Reshaping an antibody against a bacterial A/B barrel protein

An arginine on a helix of our target, a bacterial stress-response A/B barrel domain-containing protein, hydrogen-bonds to the backbone of the starting antibody Fv. Around it lie alanines, leucines and other charged side chains.

Target sequence: MVRHVVMWRLKEDAGGKGRKEYAAMLAGELEGLGGLIPGILSIQAGVDHGCPGEGFDLVLVSDFPDWDALEAYQLHPEHERVRALVAGAAASRAVVDYQIS

Starting heavy and light variable domains: VH: QVQLVQSGAEVKKPGSSVKVSCKASGGSLEKYVVGWVRQAPGQGLEWVGSVIALLDLTNYARKFQGRVTITADKSSNIAYMELTSLRFEDTAVYYCARTTAGDPEVRPGGSGVIYVVWGQGTTVTVSS VL: QSALTQPPSASGSPGQSVTISCTGTYNDDDDENDISWYQQHAGKVPKLMIFEDSRRPSGVPDRFSGSKSGNTASLTVSGLQAEDEADYYCSSFIYEDQAVVFGGGTKLTVL

The predicted pose of the binder on its target:
Amino acid sequence: MVRHVVMWRLKEDAGGKGRKEYAAMLAGELEGLGGLIPGILSIQAGVDHGCPGEGFDLVLVSDFPDWDALEAYQLHPEHERVRALVAGAAASRAVVDYQIS
Amino acid sequence: QVQLVQSGAEVKKPGSSVKVSCKASGGSLEKYVVGWVRQAPGQGLEWVGSVIALLDLTNYARKFQGRVTITADKSSNIAYMELTSLRFEDTAVYYCARTTAGDPEVRPGGSGVIYVVWGQGTTVTVSS
Amino acid sequence: QSALTQPPSASGSPGQSVTISCTGTYNDDDDENDISWYQQHAGKVPKLMIFEDSRRPSGVPDRFSGSKSGNTASLTVSGLQAEDEADYYCSSFIYEDQAVVFGGGTKLTVL
Repeated sequence: MVRHVVMWRLKEDAGGKGRKEYAAMLAGELEGLGGLIPGILSIQAGVDHGCPGEGFDLVLVSDFPDWDALEAYQLHPEHERVRALVAGAAASRAVVDYQIS
Repeated sequence: QVQLVQSGAEVKKPGSSVKVSCKASGGSLEKYVVGWVRQAPGQGLEWVGSVIALLDLTNYARKFQGRVTITADKSSNIAYMELTSLRFEDTAVYYCARTTAGDPEVRPGGSGVIYVVWGQGTTVTVSS
Repeated sequence: QSALTQPPSASGSPGQSVTISCTGTYNDDDDENDISWYQQHAGKVPKLMIFEDSRRPSGVPDRFSGSKSGNTASLTVSGLQAEDEADYYCSSFIYEDQAVVFGGGTKLTVL
């Protein structure tokens, strides 16, 4: 089983929405991938609860049966759509992929 | 197939404003990045800015900040770019473009925003 | 400010190979600063030819290839044909600024 963890720091507000609002909307799009892409064992997105600071604003935690399933997920057209949305809103990102049990 | 259809050519005087529309058919704009790119006569492509209608989020090239407003109407599936205080050098073809859901054969990278679907362009001429 | 520099022109005879360079002002990184290439025929809209440095969208002939080494990306057109005469632009997404940048463009002339 493989765990895929991604964290993003989002851009400061633009227009009328703040970081927490953007984070919540993006979390919805990310979790929605669970219903659109086969082969995901679990997928959960979270918005940072803490005060604004040097931390990240949004996290994705997802589990896959193996590395091939993770790759298939990353190649899926719906994943590429959501990736572009997050890229347009994020100032930075960090990724950790690792094997569990 | 998504298609982007832009509003018609415009002739404007210096100091005035122009608003260009970009309507999607056969697909949605809401959950995609929509960008605006211009091209002056005999010149290269220049990015103006973008909007993500879902997030009501805009990004503008520094050169245009203060003069450009990019919006999107989710219900009508139309994006707009408005440029104010027009100058002669703003004479250009203005393109809208959208990201795509991706090709199943495409390996994910770190590219972020790639414009795949382009509108036909709108010629804006600034002359006295 | 990131910039992408291209030669203003390139040329070749039918059947030859031509390479167009695109030099950035920032270093190649694992999954950042990927280069896309667009083709634009006179009076036409741009068309995506290469993304993620070397990948081709469906429908783009395999005689178009891309590569990147260090801060320089290259588009190579092999088996040059008359219809390849067009302007070519490299492009990158600047993650820190959420901004797209284009190179100045290269006019490719066949013969």

Every structure and every change in binding here is computed rather than measured. Numbering is sequential along each chain. Antibody residues are marked heavy or light, and unmarked residues belong to the target.

Step 1. Q: We begin with heavy p.Tyr32His and light p.Glu96Val. The tyrosine rests against Arg81, while the glutamate only grazes Ala91. True or false: this variant is predicted to outperform the starting design, our first running best. A: False, the two tie, and neither replacement is kept. Histidine still meets Arg81 and valine grazes Ala91, suggesting that a smaller ring can serve beside this arginine.

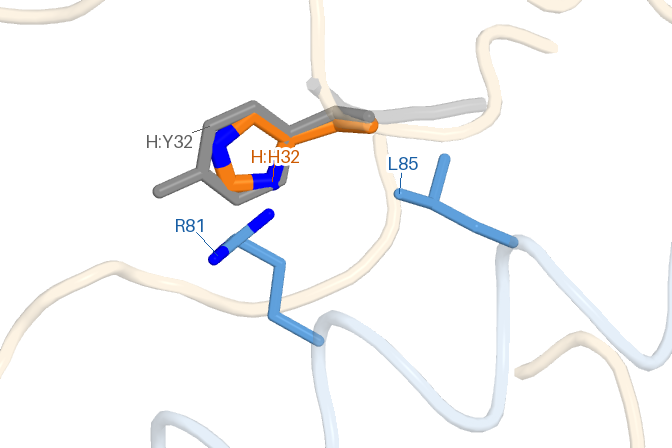
Heavy p.Tyr32His near Arg81 and Leu85, with the old side chain gray, the new one orange and target residues blue. In every panel, a dashed line is a polar contact in that particular model; a bond that most other predictions lack is treated as absent in the text.

Step 2. Q: Heavy Val106, in CDR-H3, brushes Leu75. Does the heavy p.Val106Met variant bind less well than the running best? A: No, it is predicted to bind just as well, and valine stays. Methionine finds no lasting contact, so this position probably contributes little.

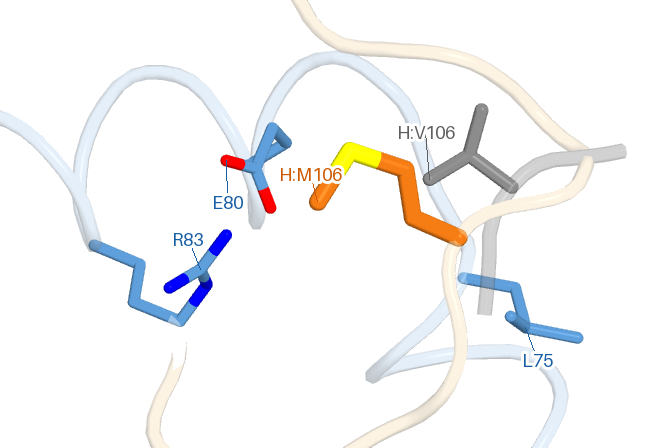
Heavy p.Val106Met with Leu75, Glu80 and Arg83.

Step 3. Q: In CDR-H2, the backbone of heavy Thr58 hydrogen-bonds to Lys11, and heavy Asn59 bonds to Lys11 and the Gly88 backbone. Is the antibody a worse binder after heavy p.Thr58Trp and p.Asn59Tyr? A: No, predicted binding is about the same, and both are set aside. Tryptophan lies against Gly15 and Gly16, bonding backbone to backbone with Gly15, while tyrosine meets Ala14. The new contacts may simply repay the lost hydrogen bonds.

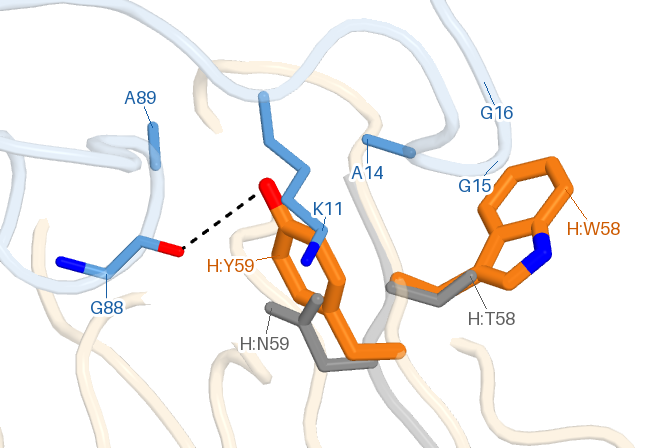
Heavy p.Thr58Trp and p.Asn59Tyr with Lys11, Ala14, Gly15, Gly16 and Gly88.

Step 4. Q: Consider heavy p.Pro108Val and p.Val113Leu. The proline skims Gln74 and Glu80, and the original valine just reaches Ala84 and Gly88. True or false: the pair is predicted to outperform the running best. A: True, and both are carried forward. Leucine settles against Ala84, while heavy Val108 only skims Leu75 and Glu80. Elsewhere, heavy Thr100 gains contact with Arg81, and light Arg55 with Leu75. A longer hydrophobic side chain plausibly fills space over the small alanine, though either replacement could be responsible.

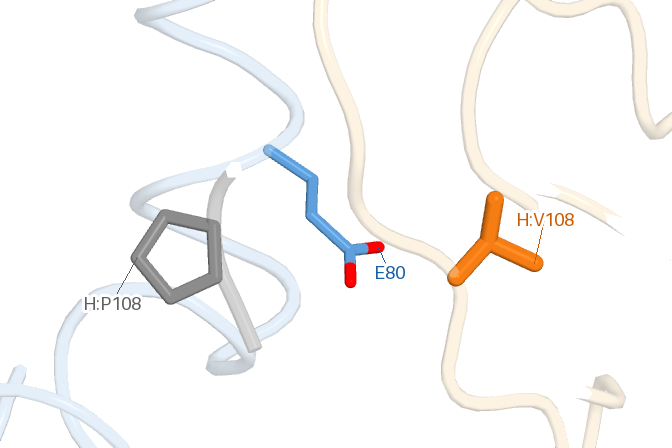
Heavy p.Pro108Val near Glu80, with the old binder laid onto the new pose.

Step 5. Q: Heavy Arg107 makes glancing contact with Leu75. Does the heavy p.Arg107Ser variant bind less well than the running best? A: No, just as well by prediction, and arginine stays. Serine touches Leu75 equally lightly, so the positive charge appears dispensable.

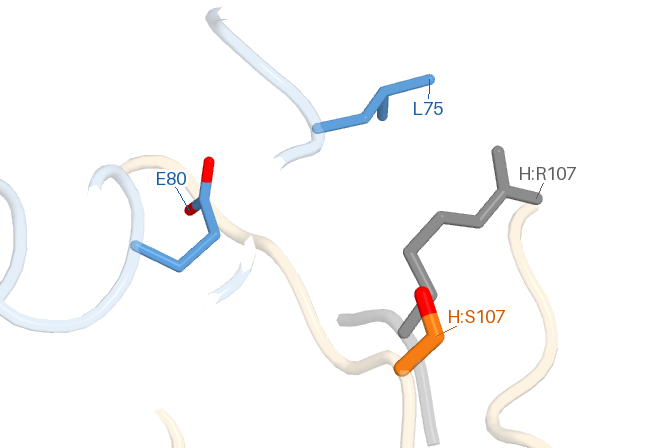
Heavy p.Arg107Ser with Leu75 and Glu80.

Step 6. Q: Heavy Leu55, in CDR-H2, nestles against the helical residues Tyr22, Met25 and Leu26. Is the antibody a worse binder after heavy p.Leu55Tyr? A: Yes, it is predicted to bind worse, so leucine remains. Tyrosine keeps Met25 and Leu26 but loses Tyr22, and the salt bridge from heavy Asp56 to Lys17 disappears. The larger, polar-tipped ring probably fits this hydrophobic patch poorly and displaces its neighbours.

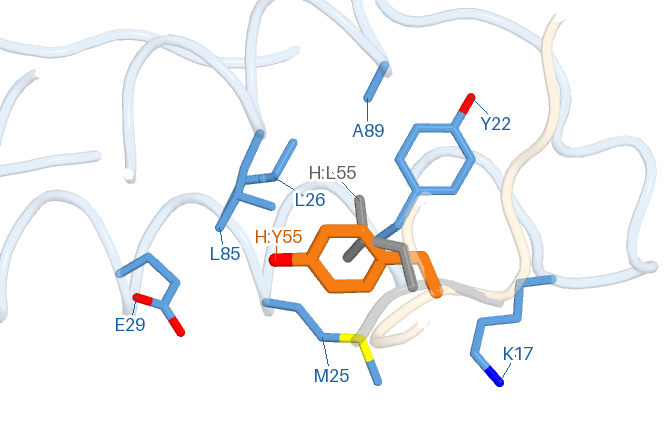
Heavy p.Leu55Tyr with Lys17, Tyr22, Met25 and Leu26.

Step 7. Q: Heavy Asn59 hydrogen-bonds to both Lys11 and the Gly88 backbone. True or false: heavy p.Asn59Ser is predicted to outperform the running best. A: False, they tie, and asparagine stays. The shorter serine holds Lys11 but no longer reaches Gly88, suggesting that this second bond is expendable.

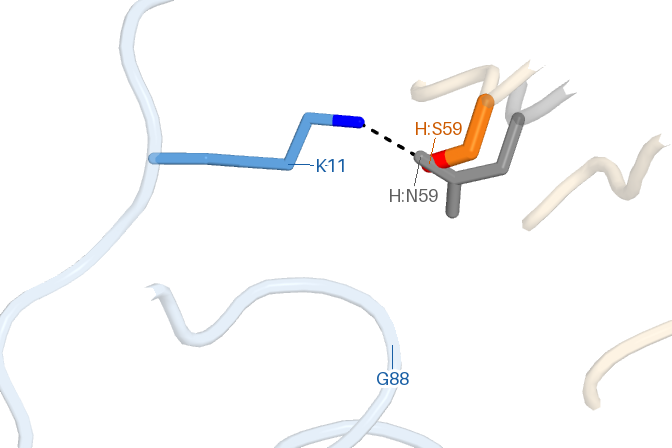
Heavy p.Asn59Ser with Lys11 and Gly88.

Step 8. Q: Heavy Val33, in CDR-H1, sits on Ala84 and Leu85, while heavy Arg107 brushes Leu75. Does a variant with heavy p.Val33Phe and p.Arg107Thr bind less well than the running best? A: Yes, far less well by prediction, and it is dropped. The complex cannot be modelled reliably, so no contacts explain the loss. Phenylalanine crowding the helix is a reasonable guess, since heavy position 107 tolerates serine, but neither replacement is tested alone.

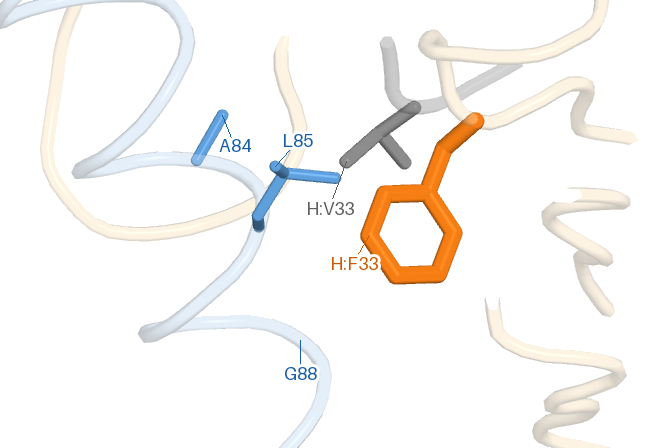
Heavy p.Val33Phe with Ala84, Leu85 and Gly88.

Step 9. Q: Heavy Asn59 bonds to Lys11 and Gly88, and heavy Thr100 leans on Arg81. Is the antibody a worse binder after heavy p.Asn59Ser and p.Thr100Arg? A: Yes, predicted binding is worse, and neither is kept. Arginine meets Pro77 and Glu80 and bonds to the Pro77 backbone. Serine holds Lys11, but light Gln98 loses its bond to the Ala90 backbone. Because serine alone ties, suspicion falls on arginine, whose bulk and charge may sit badly near Arg81.

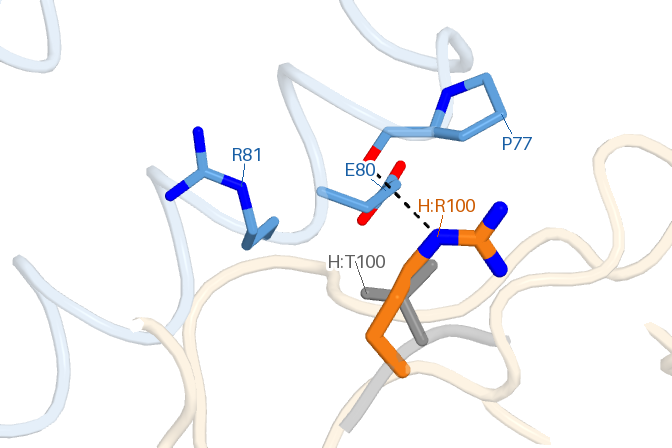
Heavy p.Thr100Arg with Pro77, Glu80 and Arg81.

Step 10. Q: Heavy Lys31 forms a salt bridge with Glu29 and touches Arg81, while heavy Asp103 grazes Pro77. True or false: heavy p.Lys31Phe with p.Asp103Phe is predicted to outperform the running best. A: False, it underperforms by a wide margin and is discarded. Heavy Phe31 lies against Arg81 and bonds to it through its own backbone, while heavy Phe103 finds no stable partner. Losing the salt bridge is a likely cost, and an exposed hydrophobic ring may add another.

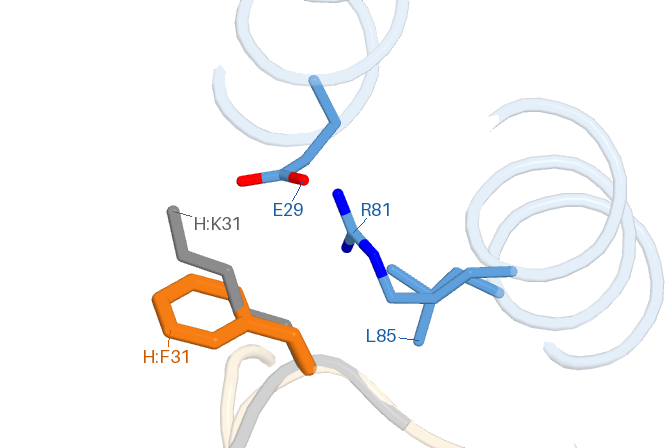
Heavy p.Lys31Phe with Glu29, Arg81 and Leu85.

Step 11. Q: Heavy Ser111 lightly touches Arg83. Does the heavy p.Ser111Ala variant bind less well than the running best? A: No, it is expected to bind just as well, and serine stays. Alanine makes the same faint contact, so the hydroxyl seems unimportant.

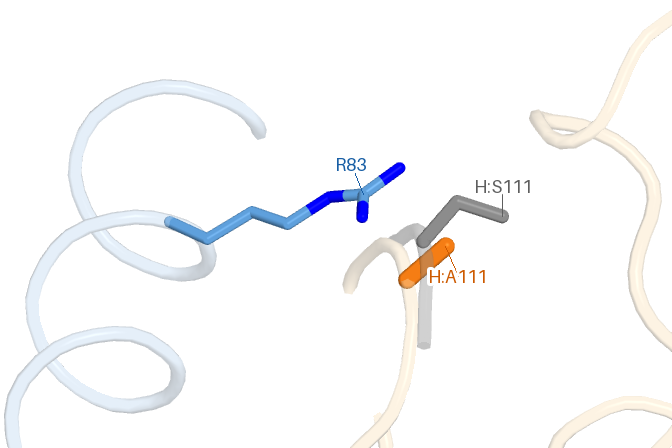
Heavy p.Ser111Ala beside Arg83.

Step 12. Q: Heavy Val33 covers Ala84 and Leu85, and light Tyr95, in CDR-L3, lies along the strand from Ala90 to Arg93. Is the antibody a worse binder after heavy p.Val33Pro and light p.Tyr95Phe? A: No, computed binding is about the same, and the running best stands. Both newcomers preserve those contacts, and phenylalanine adds Ala87. A compact side chain on the helix and an aromatic ring on the strand appear sufficient.

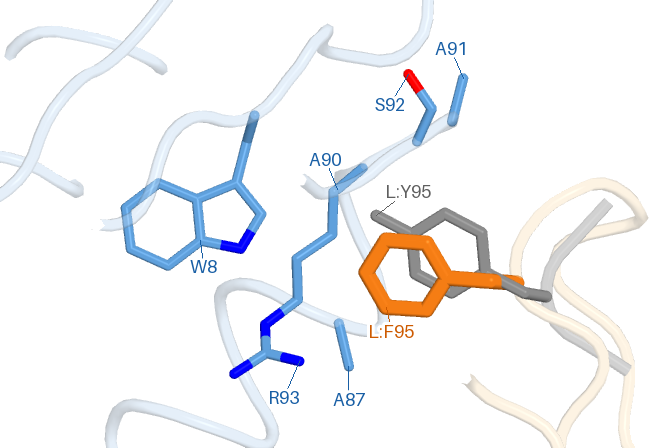
Light p.Tyr95Phe with Trp8, Ala87 and Ala90 through Arg93.

Step 13. Q: Heavy Tyr32 rests on Arg81, and heavy Leu57 on Ala14 and Ala89. True or false: heavy p.Tyr32Phe with p.Leu57Trp is predicted to outperform the running best. A: False, it underperforms, and both are dropped. Phenylalanine keeps Arg81, while tryptophan adds Lys11, Tyr22 and a bond to the Gly88 backbone. However, heavy Asp56 loses its salt bridge to Lys17. The bulky indole may distort CDR-H2, though we cannot separate its effect from that of the missing hydroxyl.

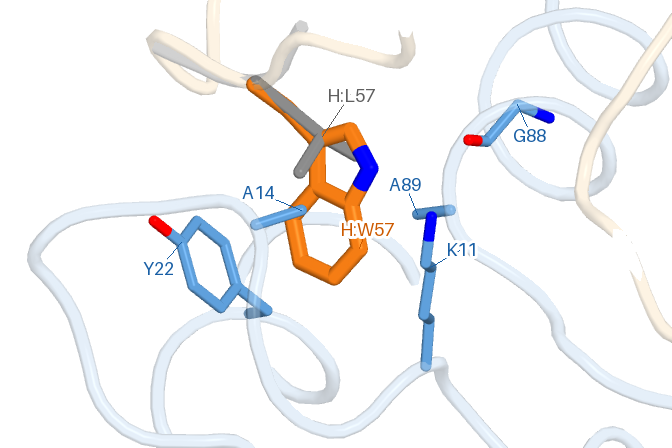
Heavy p.Leu57Trp with Lys11, Ala14, Tyr22, Gly88 and Ala89.

Step 14. Q: Heavy Leu113 presses on Ala84. Does the heavy p.Leu113Ile variant bind less well than the running best? A: No, it is predicted to bind better and becomes the running best. Isoleucine itself only brushes Ala84, Ala87 and Gly88. However, the backbones of heavy Ser111 and heavy Gly112 now bond to Arg83, and light Glu32 forms a salt bridge with Arg93. Branching close to the backbone may help shape the loop around Arg83, although the original valine shares that feature, so length probably matters too.

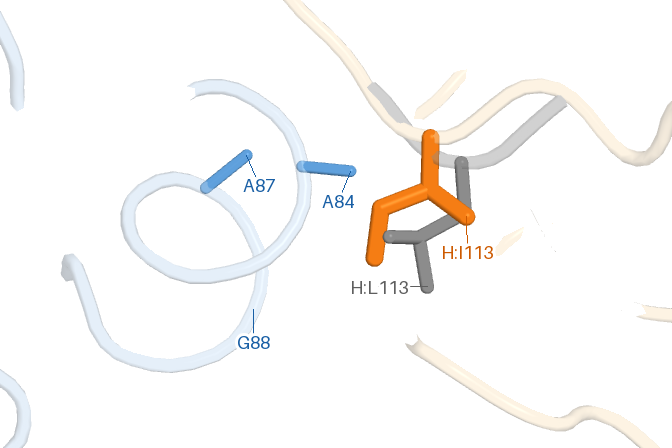
Heavy p.Leu113Ile with Ala84, Ala87 and Gly88.

Step 15. Q: Heavy Arg107 grazes Leu75, and the backbone of heavy Gly110 bonds to Arg83. Is the antibody a worse binder after heavy p.Arg107Met and p.Gly110Tyr? A: Yes, modelled binding is worse, and neither is kept. Methionine reaches His76 and tyrosine skims Glu80, but heavy positions 110 and 111 lose their bonds to Arg83. Glycine may permit a turn that tyrosine resists, though methionine could share the blame.

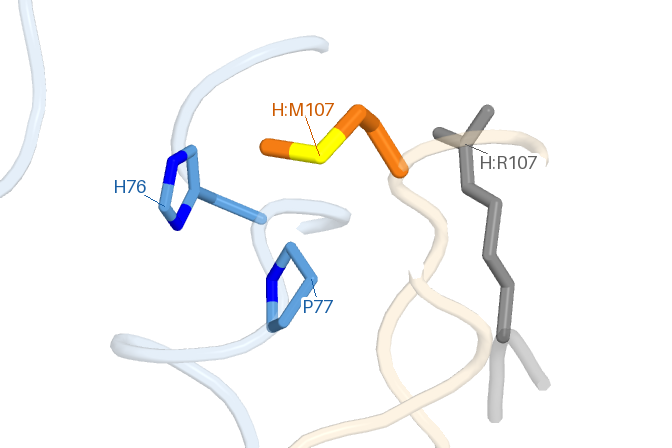
Heavy p.Arg107Met near His76 and Pro77, with the old binder laid onto the new pose.

Step 16. Q: Heavy Leu55 sits against Tyr22, Met25 and Leu26, while heavy Ile114 scarcely reaches Arg83. True or false: heavy p.Leu55Val with p.Ile114Gly is predicted to outperform the running best. A: False, it falls far behind and is discarded. Valine keeps the leucine's partners, but glycine makes no lasting contact, and heavy Ser111 and heavy Gly112 let go of Arg83. Perhaps the isoleucine braces CDR-H3, although the shorter valine may also fill its patch less snugly.

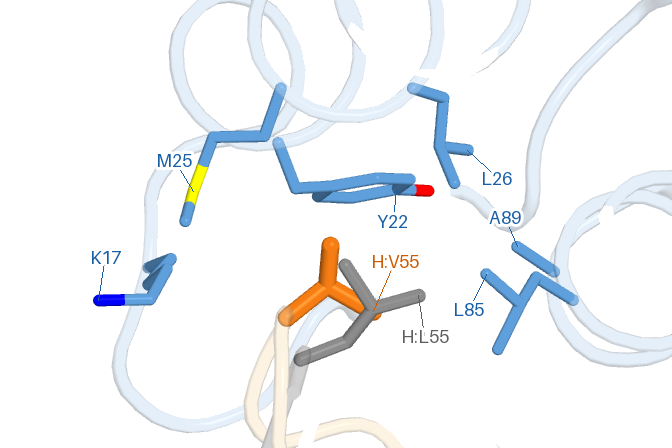
Heavy p.Leu55Val with Tyr22, Met25 and Leu26.

Step 17. Q: Heavy Arg107 still grazes Leu75, and light Phe93 rests on Ala87. Does a variant with heavy p.Arg107Tyr and light p.Phe93Tyr bind less well than the running best? A: No, it is predicted to bind better, and both are kept. Heavy Tyr107 lies against Leu75 and Glu80, while light Tyr93 stays on Ala87 and adds a hydrogen bond to its backbone. The broad ring, the added hydroxyl or both could explain the gain.

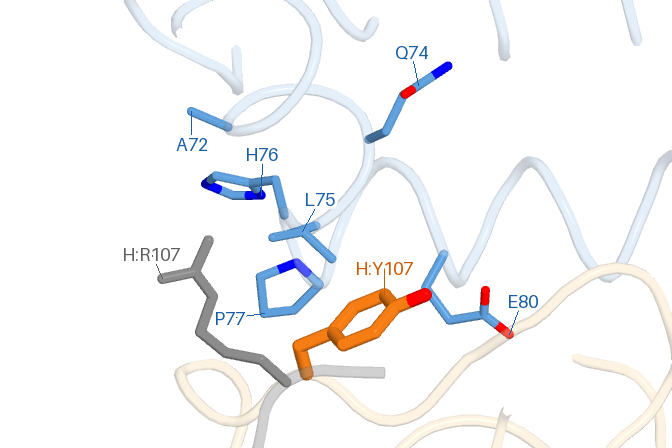
Heavy p.Arg107Tyr with Gln74, Leu75, His76, Pro77 and Glu80.

This last variant is the overall best. It carries heavy p.Arg107Tyr, p.Pro108Val and p.Val113Ile with light p.Phe93Tyr, has a confidently modelled interface, and is predicted to bind far better than the start.

Final sequences: VH: QVQLVQSGAEVKKPGSSVKVSCKASGGSLEKYVVGWVRQAPGQGLEWVGSVIALLDLTNYARKFQGRVTITADKSSNIAYMELTSLRFEDTAVYYCARTTAGDPEVYVGGSGIIYVVWGQGTTVTVSS VL: QSALTQPPSASGSPGQSVTISCTGTYNDDDDENDISWYQQHAGKVPKLMIFEDSRRPSGVPDRFSGSKSGNTASLTVSGLQAEDEADYYCSSYIYEDQAVVFGGGTKLTVL

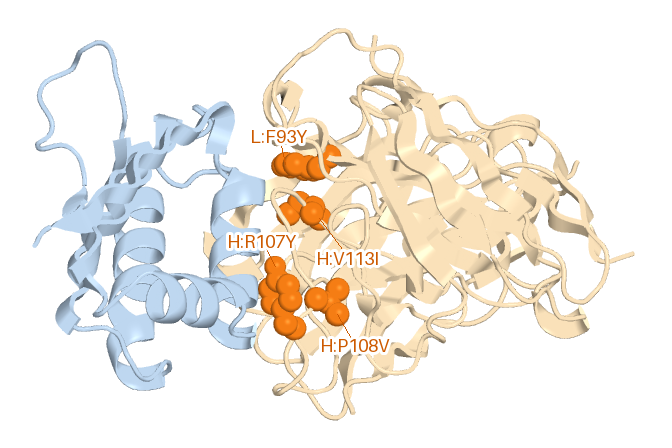
The whole final complex, with the target pale blue, the binder pale orange and side chains that differ from the start as orange spheres.

What, then, does this target want? Around Ala84, Leu85 and Ala87, the predictions favor nonpolar side chains of modest size: valine or proline at heavy 33 and isoleucine at heavy 113. They favor keeping leucine at heavy 55 and 57 around Tyr22, and lysine at heavy 31 opposite Glu29. Arg83 is held by the backbone of heavy 110 to 112, which argues for preserving that loop's shape, including heavy Gly110 and heavy Ile114.

The predictions also favor tyrosines at heavy 107 and light 93, taken together, and accept either tyrosine or phenylalanine at light 95 along the strand. They discourage tyrosine at heavy 55 and arginine at heavy 100 and, less certainly because those replacements come paired with others, large rings at heavy 31, 33, 57 and 110. Extra contact seems a poor bargain when it costs the neighbouring residues their salt bridges or backbone hydrogen bonds.